# Walking a Nanobody across a CMP/dCMP Deaminase, Edit by Edit

The target is a zinc-binding CMP/dCMP deaminase, or possibly one domain of it. The binder is a nanobody of 113 residues. Every structure and every change in binding described here comes from a structure prediction model's view of the interface, and none of it was measured in the lab.

Target sequence: METDTGFKAALEEAQKGSDEGGVPIGAALVAADGKVLGRGHNMRIQKSSATLHAEISALENAGRLSAASYRGATMYTTLSPCDMCTGACIMYKIKRVVIGMILPAFSLLPC

Starting nanobody: QVQLQESGGGLVQPGGSLRLSCAASGTTLFTYGTGWYRQAPGKERELVASIWIYDITLYAESVEGRFTISRDNVKNTLYLQMNSLKPEDTAMYYCRDLLYNSWGQGTQVTVSS

Predicted structure:
């Protein structure tokens, strides 16, 4: 994971979210060719949103893309996705998820 | 909750070096994200450097190439090696653990001719 552009983008988002006073969780959606399609961070605090997790933010920030755009894409996330975010990846047919850290069943941080 | 204590600040000439340390008390390992911030008089606090999982580092543009963040998981200690110091690096330096959102009390760095 040393210099992976997608994972570094996710970490940059986690840093930005934390500096905004929010939860330090970031994500990046990266196309098969390595291009960042969208990136985002958890917006629970910033937008008073229980569902705008980092992965969801990255998907929304990518915009409406063709189904082909998601083929072979990777979702990078700094923390393991919850069931909601996993379901979103399944619905988008994003088959590869790279996770920075997996926390025990009860985390101090929301997904 | 993690308690953090910075050390290693001081007065140094331009071009000099200092090494800051941040010791964590408690059971936390620096495994997710932790970093150094600074605040000069009359300015807002800014990120200097952070180190994340897999030792991935982020640096403010103003310090890249001159400062190096590192950690020692055995000693539960975060470091900031500061080289080629400039007067504009003068500030109170704080360490922060992002998982617990904990801050140290700060250590002063003064770079003056």
């Amino acid at each position: 994971m040393e210099t992976d552009t997608g994972f570094k983008a996710a970490l940059e988002e986690a840093q930005k979210g934390s500096d905004e006073g929010g939860v330090p969780i970031g994500a990046a959606l990266v196309a098969a060719d390595g291009k960042v399609l969208g990136r985002g961070h958890n917006m629970r605090i910033q937008k008073s949103s229980a569902t705008l997790h980092a992965e969801i933010s990255a998907l929304e920030n990518a915009g409406r893309l063709s189904a082909a755009s998601y083929r072979g894409a990777t979702m990078y996330t700094t923390l393991s996705p919850c069931d909601m975010c996993t379901g979103a990846c399944i619905m988008y047919k994003i088959k590869r998820v790279v996770i920075g850290m997996i926390l025990p069943a009860f985390s101090l941080l929301p997904c | 909750q993690v308690q953090l204590q910075e050390s290693g600040g001081g007065l140094v000439q331009p071009g000099g070096s200092l090494r800051l340390s941040c010791a964590a008390s408690g059971t936390t390992l620096f495994t997710y994200g932790t970093g150094w911030y600074r605040q000069a008089p009359g300015k807002e606090r800014e990120l200097v450097a952070s180190i994340w999982i897999y030792d991935i580092t982020l640096y403010a543009e103003s310090v890249e190439g001159r400062f190096t963040i590192s950690r020692d998981n055995v000693k539960n200690t975060l470091y900031l090696q500061m080289n080629s110091l400039k007067p504009e690096d003068t500030a109170m330096y704080y360490c922060r653990d992002l998982l617990y959102n904990s801050w140290g009390q700060g250590t002063q760095v003064t770079v003056s001719s």

Residues are counted straight along each chain, so the nanobody numbers do not follow an antibody scheme.

In the starting model, CDR2 lies along a target helix. The binder's W52, I53, Y54, I56 and L58 pack around the target's F7, L11 and Q15, while S50 hydrogen-bonds to Q15. From CDR1, Y32 reaches P24, T78, L79 and M101. In CDR3, R96 pairs with D19, L98 rests on P24 and L99 meets L109. Two framework residues, Y37 and L47, also meet Q15.

Each step below edits the parent sequence, meaning the best design so far. Edits are carried forward only when the result is predicted to bind better.

## Step 1: I53->D/R96->K

Both edits are made to the starting design. In CDR2, I53 packs on the target's F7 and G100. In CDR3, R96 hydrogen-bonds to S18 and forms a salt bridge with D19. If I53->D/R96->K is made, the binder is predicted to bind the target far worse, so the parent sequence stays as it is. The model finds no placement it trusts, which leaves no new contacts to read. A likely factor is the negative charge that aspartate brings to the nonpolar F7, though the lysine edit could share the blame.

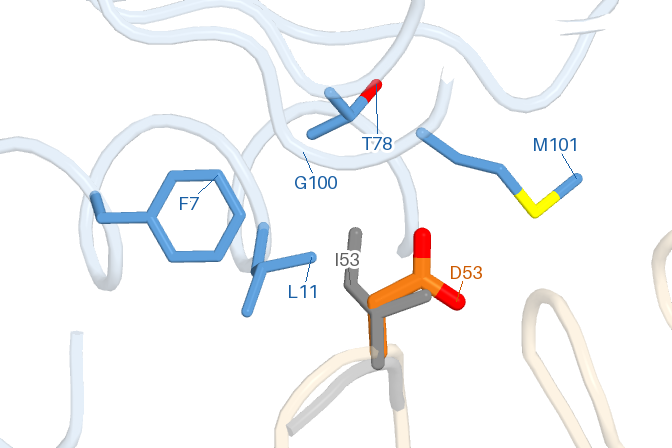
I53->D (old side chain gray, new one orange) laid onto the starting pose, near the target's F7, L11, T78, G100 and M101 in blue. Each close-up shows one of several predicted models, with close polar atoms joined by dashes; the text goes by what most predictions agree on, which may be fewer bonds.

## Step 2: S50->L/Y54->L

Both edits fall in CDR2. S50 hydrogen-bonds to the target's Q15, while Y54 packs on M1 and F7 and hydrogen-bonds to the backbone of G100. Were the binder to take on S50->L/Y54->L, the expected result would be a large loss of binding, and neither edit is kept. The pose is too uncertain to say what either leucine touches. Leucine cannot hydrogen-bond through its side chain, so both polar links would probably go.

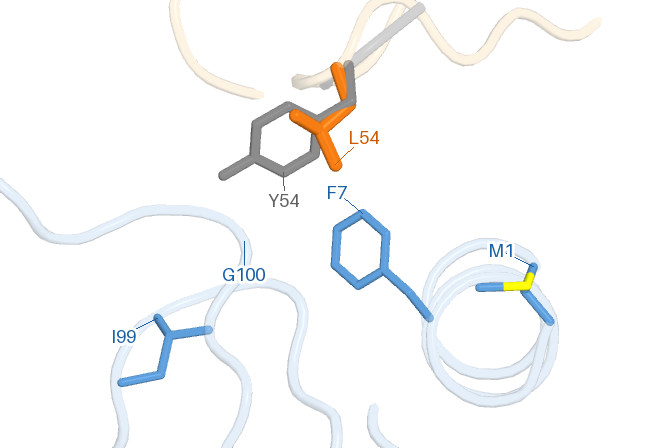
Y54->L beside the target's M1, F7, I99 and G100.

## Step 3: Y54->W/L58->V

Y54 has the contacts just described, and L58, at the far end of CDR2, packs on the target's E12 and Q15. The prediction for Y54->W/L58->V in the binder is that it greatly weakens binding to the target. The parent sequence is unchanged. No reliable interface emerges. Tryptophan keeps an aromatic ring but is larger, and valine is shorter than leucine, so a poorer fit at either position is plausible.

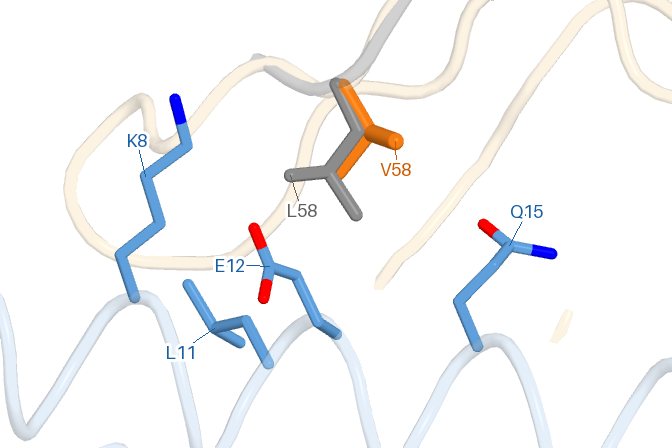
L58->V laid onto the parent's pose, with the target's K8, L11, E12 and Q15.

## Step 4: L98->I

This edit stands alone. L98, in CDR3, packs on the target's P24. If L98->I is made, the binder is predicted to bind the target better, and I98 joins the parent sequence. The new side chain packs on P24 just as the old one did. Isoleucine is as nonpolar as leucine and differs only in where it branches, so the contacts themselves do not explain the gain.

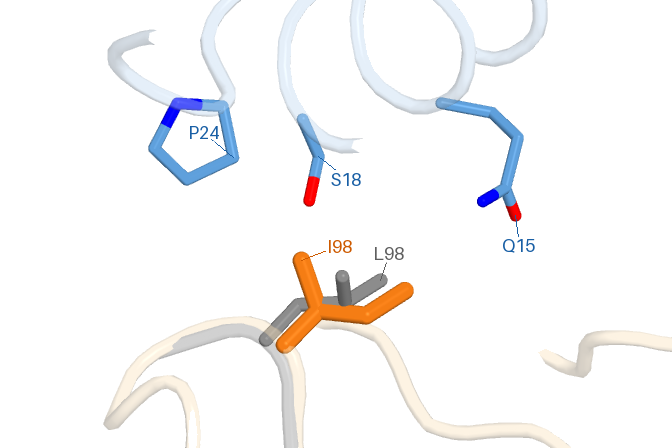
L98->I near the target's Q15, S18 and P24.

## Step 5: W52->L/Y54->F

W52, in the middle of CDR2, packs on the target's L11, A14 and Q15 and now also hydrogen-bonds to Q15. Y54 packs on M1, F7 and G100 and bonds to the backbone of G100. Were the binder to take on W52->L/Y54->F, the modelled result would be a large loss of binding, and both edits are dropped. The new contacts cannot be trusted. Each replacement is nonpolar and gives up a hydrogen-bonding group, which may be part of the cost.

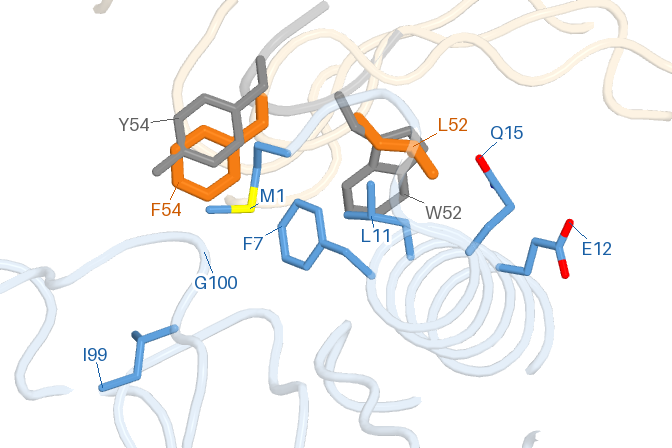
W52->L and Y54->F laid onto the parent's pose, around the target's M1, F7, L11, E12, Q15, I99 and G100.

## Step 6: Y32->S/S50->T

Y32, in CDR1, packs on the target's P24, T78, L79 and M101, and it hydrogen-bonds to T78 and to the backbone of P24. S50 hydrogen-bonds to Q15. The prediction for Y32->S/S50->T in the binder is that it weakens binding to the target by a wide margin. The parent sequence carries on without them. The complex is not modelled with confidence. Serine is far smaller than tyrosine and probably cannot cover the same patch.

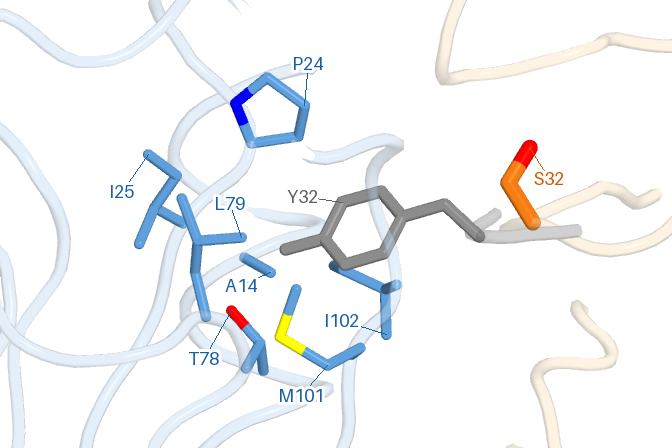
Y32->S among the target's A14, P24, I25, T78, L79, M101 and I102.

## Step 7: Y32->H/T57->Q

Y32 is in the same role as before, while T57, in CDR2, only grazes the target's K8. If Y32->H/T57->Q is made, the binder is predicted to bind the target far worse, so the parent sequence keeps both original residues. Again there is no dependable pose. Histidine has a ring too, but a smaller and more polar one, which may suit the nonpolar L79 and M101 less well.

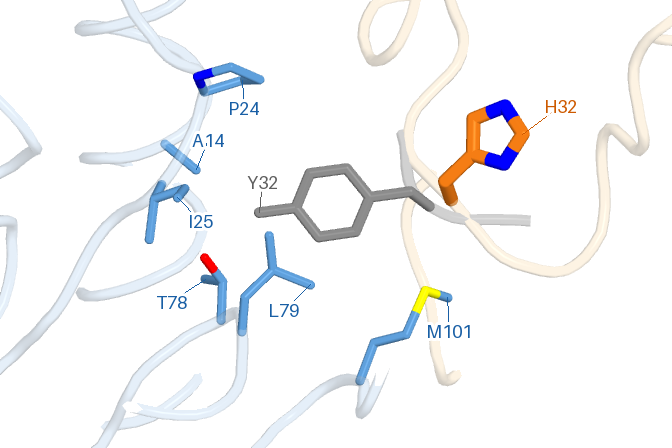
Y32->H laid onto the parent's pose, near the target's A14, P24, I25, T78, L79 and M101.

## Step 8: S50->V/R96->M

S50 bonds to the target's Q15, and R96 holds S18 and D19 through a hydrogen bond and a salt bridge. Were the binder to take on S50->V/R96->M, the expected result would be a much weaker complex, and neither edit is carried forward. The model commits to no interface. Methionine has no charge to offer D19, and valine cannot hydrogen-bond to Q15 through its side chain, so either loss could matter.

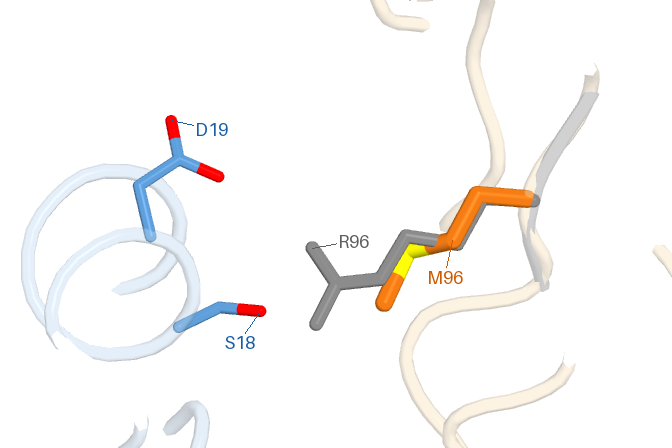
R96->M laid onto the parent's pose, facing the target's S18 and D19.

## Step 9: T31->A/W52->Q

T31, in CDR1, makes only slight contact with the target's M101. W52 packs on L11, A14 and Q15 and hydrogen-bonds to Q15. The prediction for T31->A/W52->Q in the binder is that it greatly weakens binding to the target, leaving the parent sequence in place. No trustworthy contacts appear. Glutamine can still hydrogen-bond but lacks the broad aromatic surface, a plausible reason for the loss.

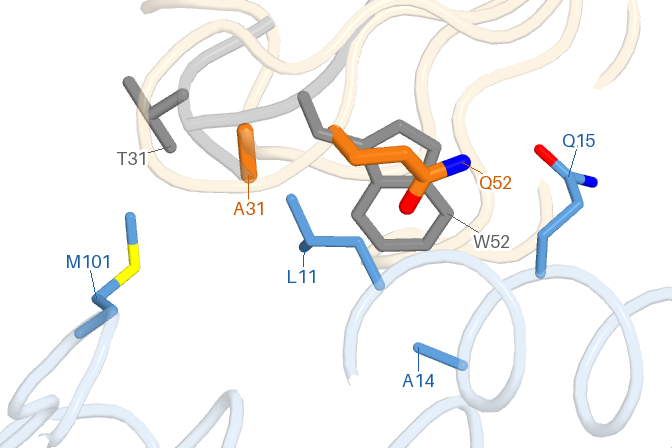
T31->A and W52->Q laid onto the parent's pose, with the target's L11, A14, Q15 and M101.

## Step 10: R96->M/L99->Y

R96 again pairs with the target's S18 and D19. L99, further along CDR3, lightly touches L103 and L109. If R96->M/L99->Y is made, the binder is predicted to bind the target far worse, and the parent sequence does not change. The interface cannot be read with any confidence. The missing positive charge opposite D19 is one possible cause, but the tyrosine was not tried separately.

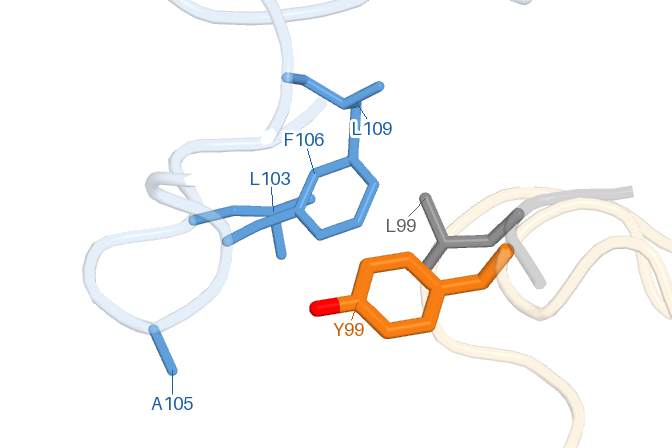
L99->Y laid onto the parent's pose, near the target's L103, A105, F106 and L109.

## Step 11: S50->D

Here S50 changes alone, giving up the serine that hydrogen-bonds to the target's Q15. Were the binder to take on S50->D, the predicted result would be a large loss of binding, and S50 remains. No firm pose survives. Aspartate can also hydrogen-bond, so its added charge and larger size are the likelier problems.

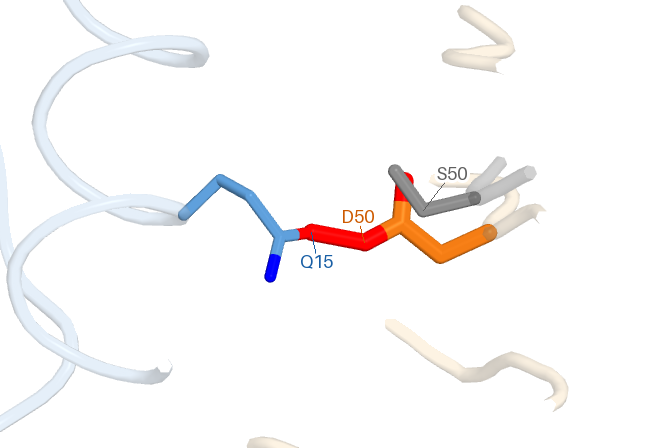
S50->D beside the target's Q15.

## Step 12: I53->M/L99->F

I53 packs on the target's F7, L11, G100 and M101, while L99 lightly touches L103 and L109. The prediction for I53->M/L99->F in the binder is that it strengthens binding to the target, so both edits enter the parent sequence. M53 keeps F7, L11 and G100 but not M101, and F99 now packs on L103. Elsewhere, hydrogen bonds from Y37 to D19, W52 to Q15 and Y54 to the backbone of G100 disappear. Two nonpolar side chains suit these largely nonpolar neighbours, which may outweigh the lost bonds, but the gain cannot be divided between them.

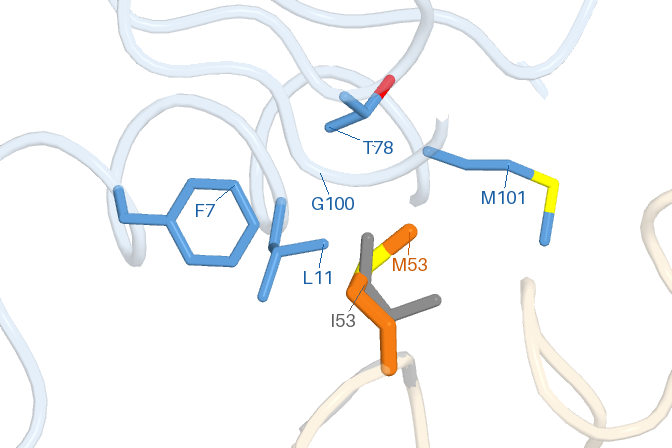
I53->M near the target's F7, L11, T78, G100 and M101.

## Step 13: F30->H/T57->P

F30, in CDR1, has no steady contact with the target, and T57 still only grazes K8. If F30->H/T57->P is made, the binder is predicted to bind the target better, and both edits are carried forward. H30 now packs on M101, while P57 touches K8 as lightly as T57 did. Y37 regains its hydrogen bond to D19, Y54 packs on M1 and L58 reaches L11. The new histidine contact may help, but the pair was not separated.

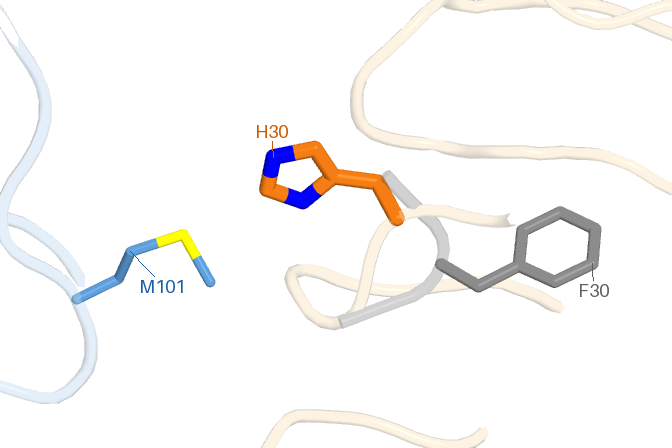
F30->H beside the target's M101.

## Step 14: Y32->K/L58->R

Y32 now packs on the target's L109 as well as P24, T78, L79 and M101, and keeps its hydrogen bonds to T78 and the backbone of P24. L58 packs on K8, L11, E12 and Q15. Were the binder to take on Y32->K/L58->R, the modelled result would be a large loss of binding, so the parent sequence retains Y32 and L58. No credible contacts replace the old ones. Both edits place a positive charge among partly nonpolar neighbours, which is probably unfavourable.

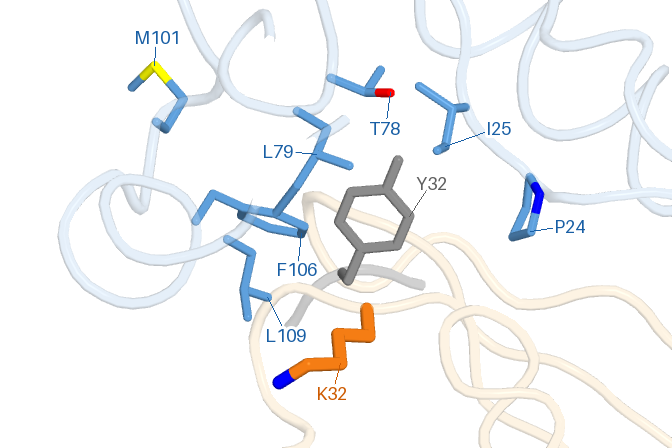
Y32->K among the target's P24, I25, T78, L79, M101, F106 and L109.

## Step 15: L58->Q/I98->M

L58 has the same four neighbours, and I98 packs on the target's P24. The prediction for L58->Q/I98->M in the binder is that it weakens binding to the target severely, and the parent sequence keeps I98 and L58. The placement is again unreliable. Glutamine is more polar than leucine and may suit L11 poorly, while methionine's share is unknown.

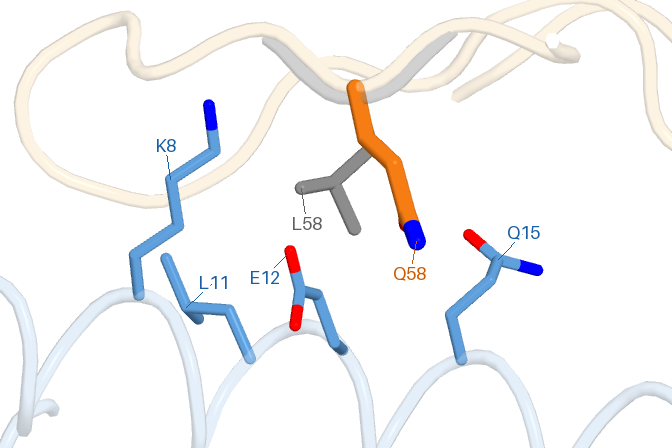
L58->Q laid onto the parent's pose, with the target's K8, L11, E12 and Q15.

## Step 16: Y54->L/L58->Y

Y54 packs on the target's M1 and F7, and L58 on K8, L11, E12 and Q15. If Y54->L/L58->Y is made, the binder is predicted to bind the target far worse, and neither edit is kept. This time some contacts can be read: L54 only brushes F7, and Y58 packs on E12 and Q15 but loses K8 and L11. The thinner packing at both positions fits the predicted loss.

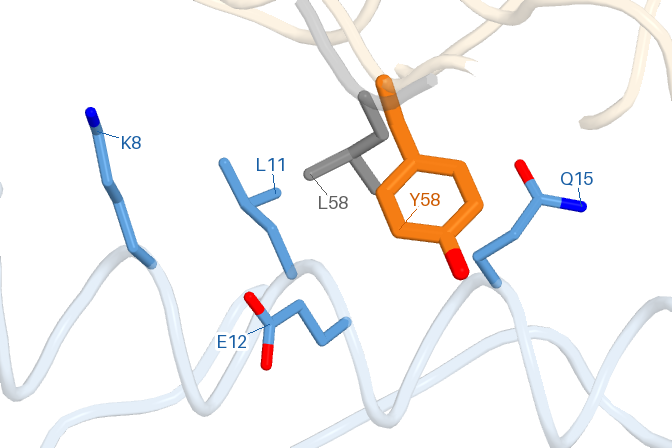
L58->Y near the target's K8, L11, E12 and Q15.

## The design that results

The best design is the parent sequence after step 13, carrying F30->H, I53->M, T57->P, L98->I and L99->F. It is predicted to bind far better than the starting design, with a confidently modelled interface.

Final nanobody: QVQLQESGGGLVQPGGSLRLSCAASGTTLHTYGTGWYRQAPGKERELVASIWMYDIPLYAESVEGRFTISRDNVKNTLYLQMNSLKPEDTAMYYCRDIFYNSWGQGTQVTVSS

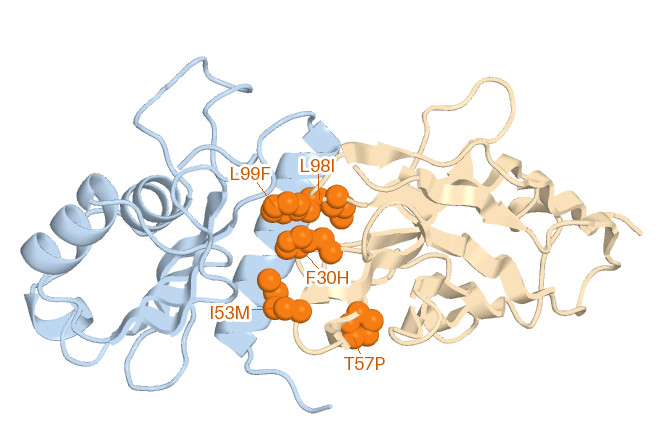
The whole final complex, with the target in pale blue, the binder in pale orange and the side chains that differ from the start as orange spheres.

## What this target wants from a binder

The predictions favor a mostly nonpolar surface with a few well-placed polar groups. Along the target's helix, W52, Y54 and L58 carry much of the packing. Every set of edits that replaced one of them was predicted to be far worse, so large aromatics at 52 and 54 and leucine at 58 are the safest choices, although none of these changes was tested alone.

Y32 looks like the anchor over P24, T78, L79 and M101. Serine, histidine and lysine there all came with large predicted losses, each alongside another edit. Position 50 favors a small serine facing Q15: aspartate failed by itself in the predictions, and leucine, threonine and valine, all bulkier than serine, appeared only in losing pairs. At 96, arginine near S18 and D19 is favored over lysine or methionine, with the same caution about pairs.

Position 53 seems to want a nonpolar side chain, since methionine came with a gain and aspartate with a loss. At 99, phenylalanine belonged to a gain and tyrosine to a loss, so an aromatic ring alone is no guarantee. At 98, isoleucine is the one gain isolated to a single edit. Histidine at 30 and proline at 57 arrived together and are best kept together until tested apart.

What to avoid, on these predictions, is charge placed against the nonpolar patches, extra bulk at 50, and trading away the large side chains at 32, 52 and 54.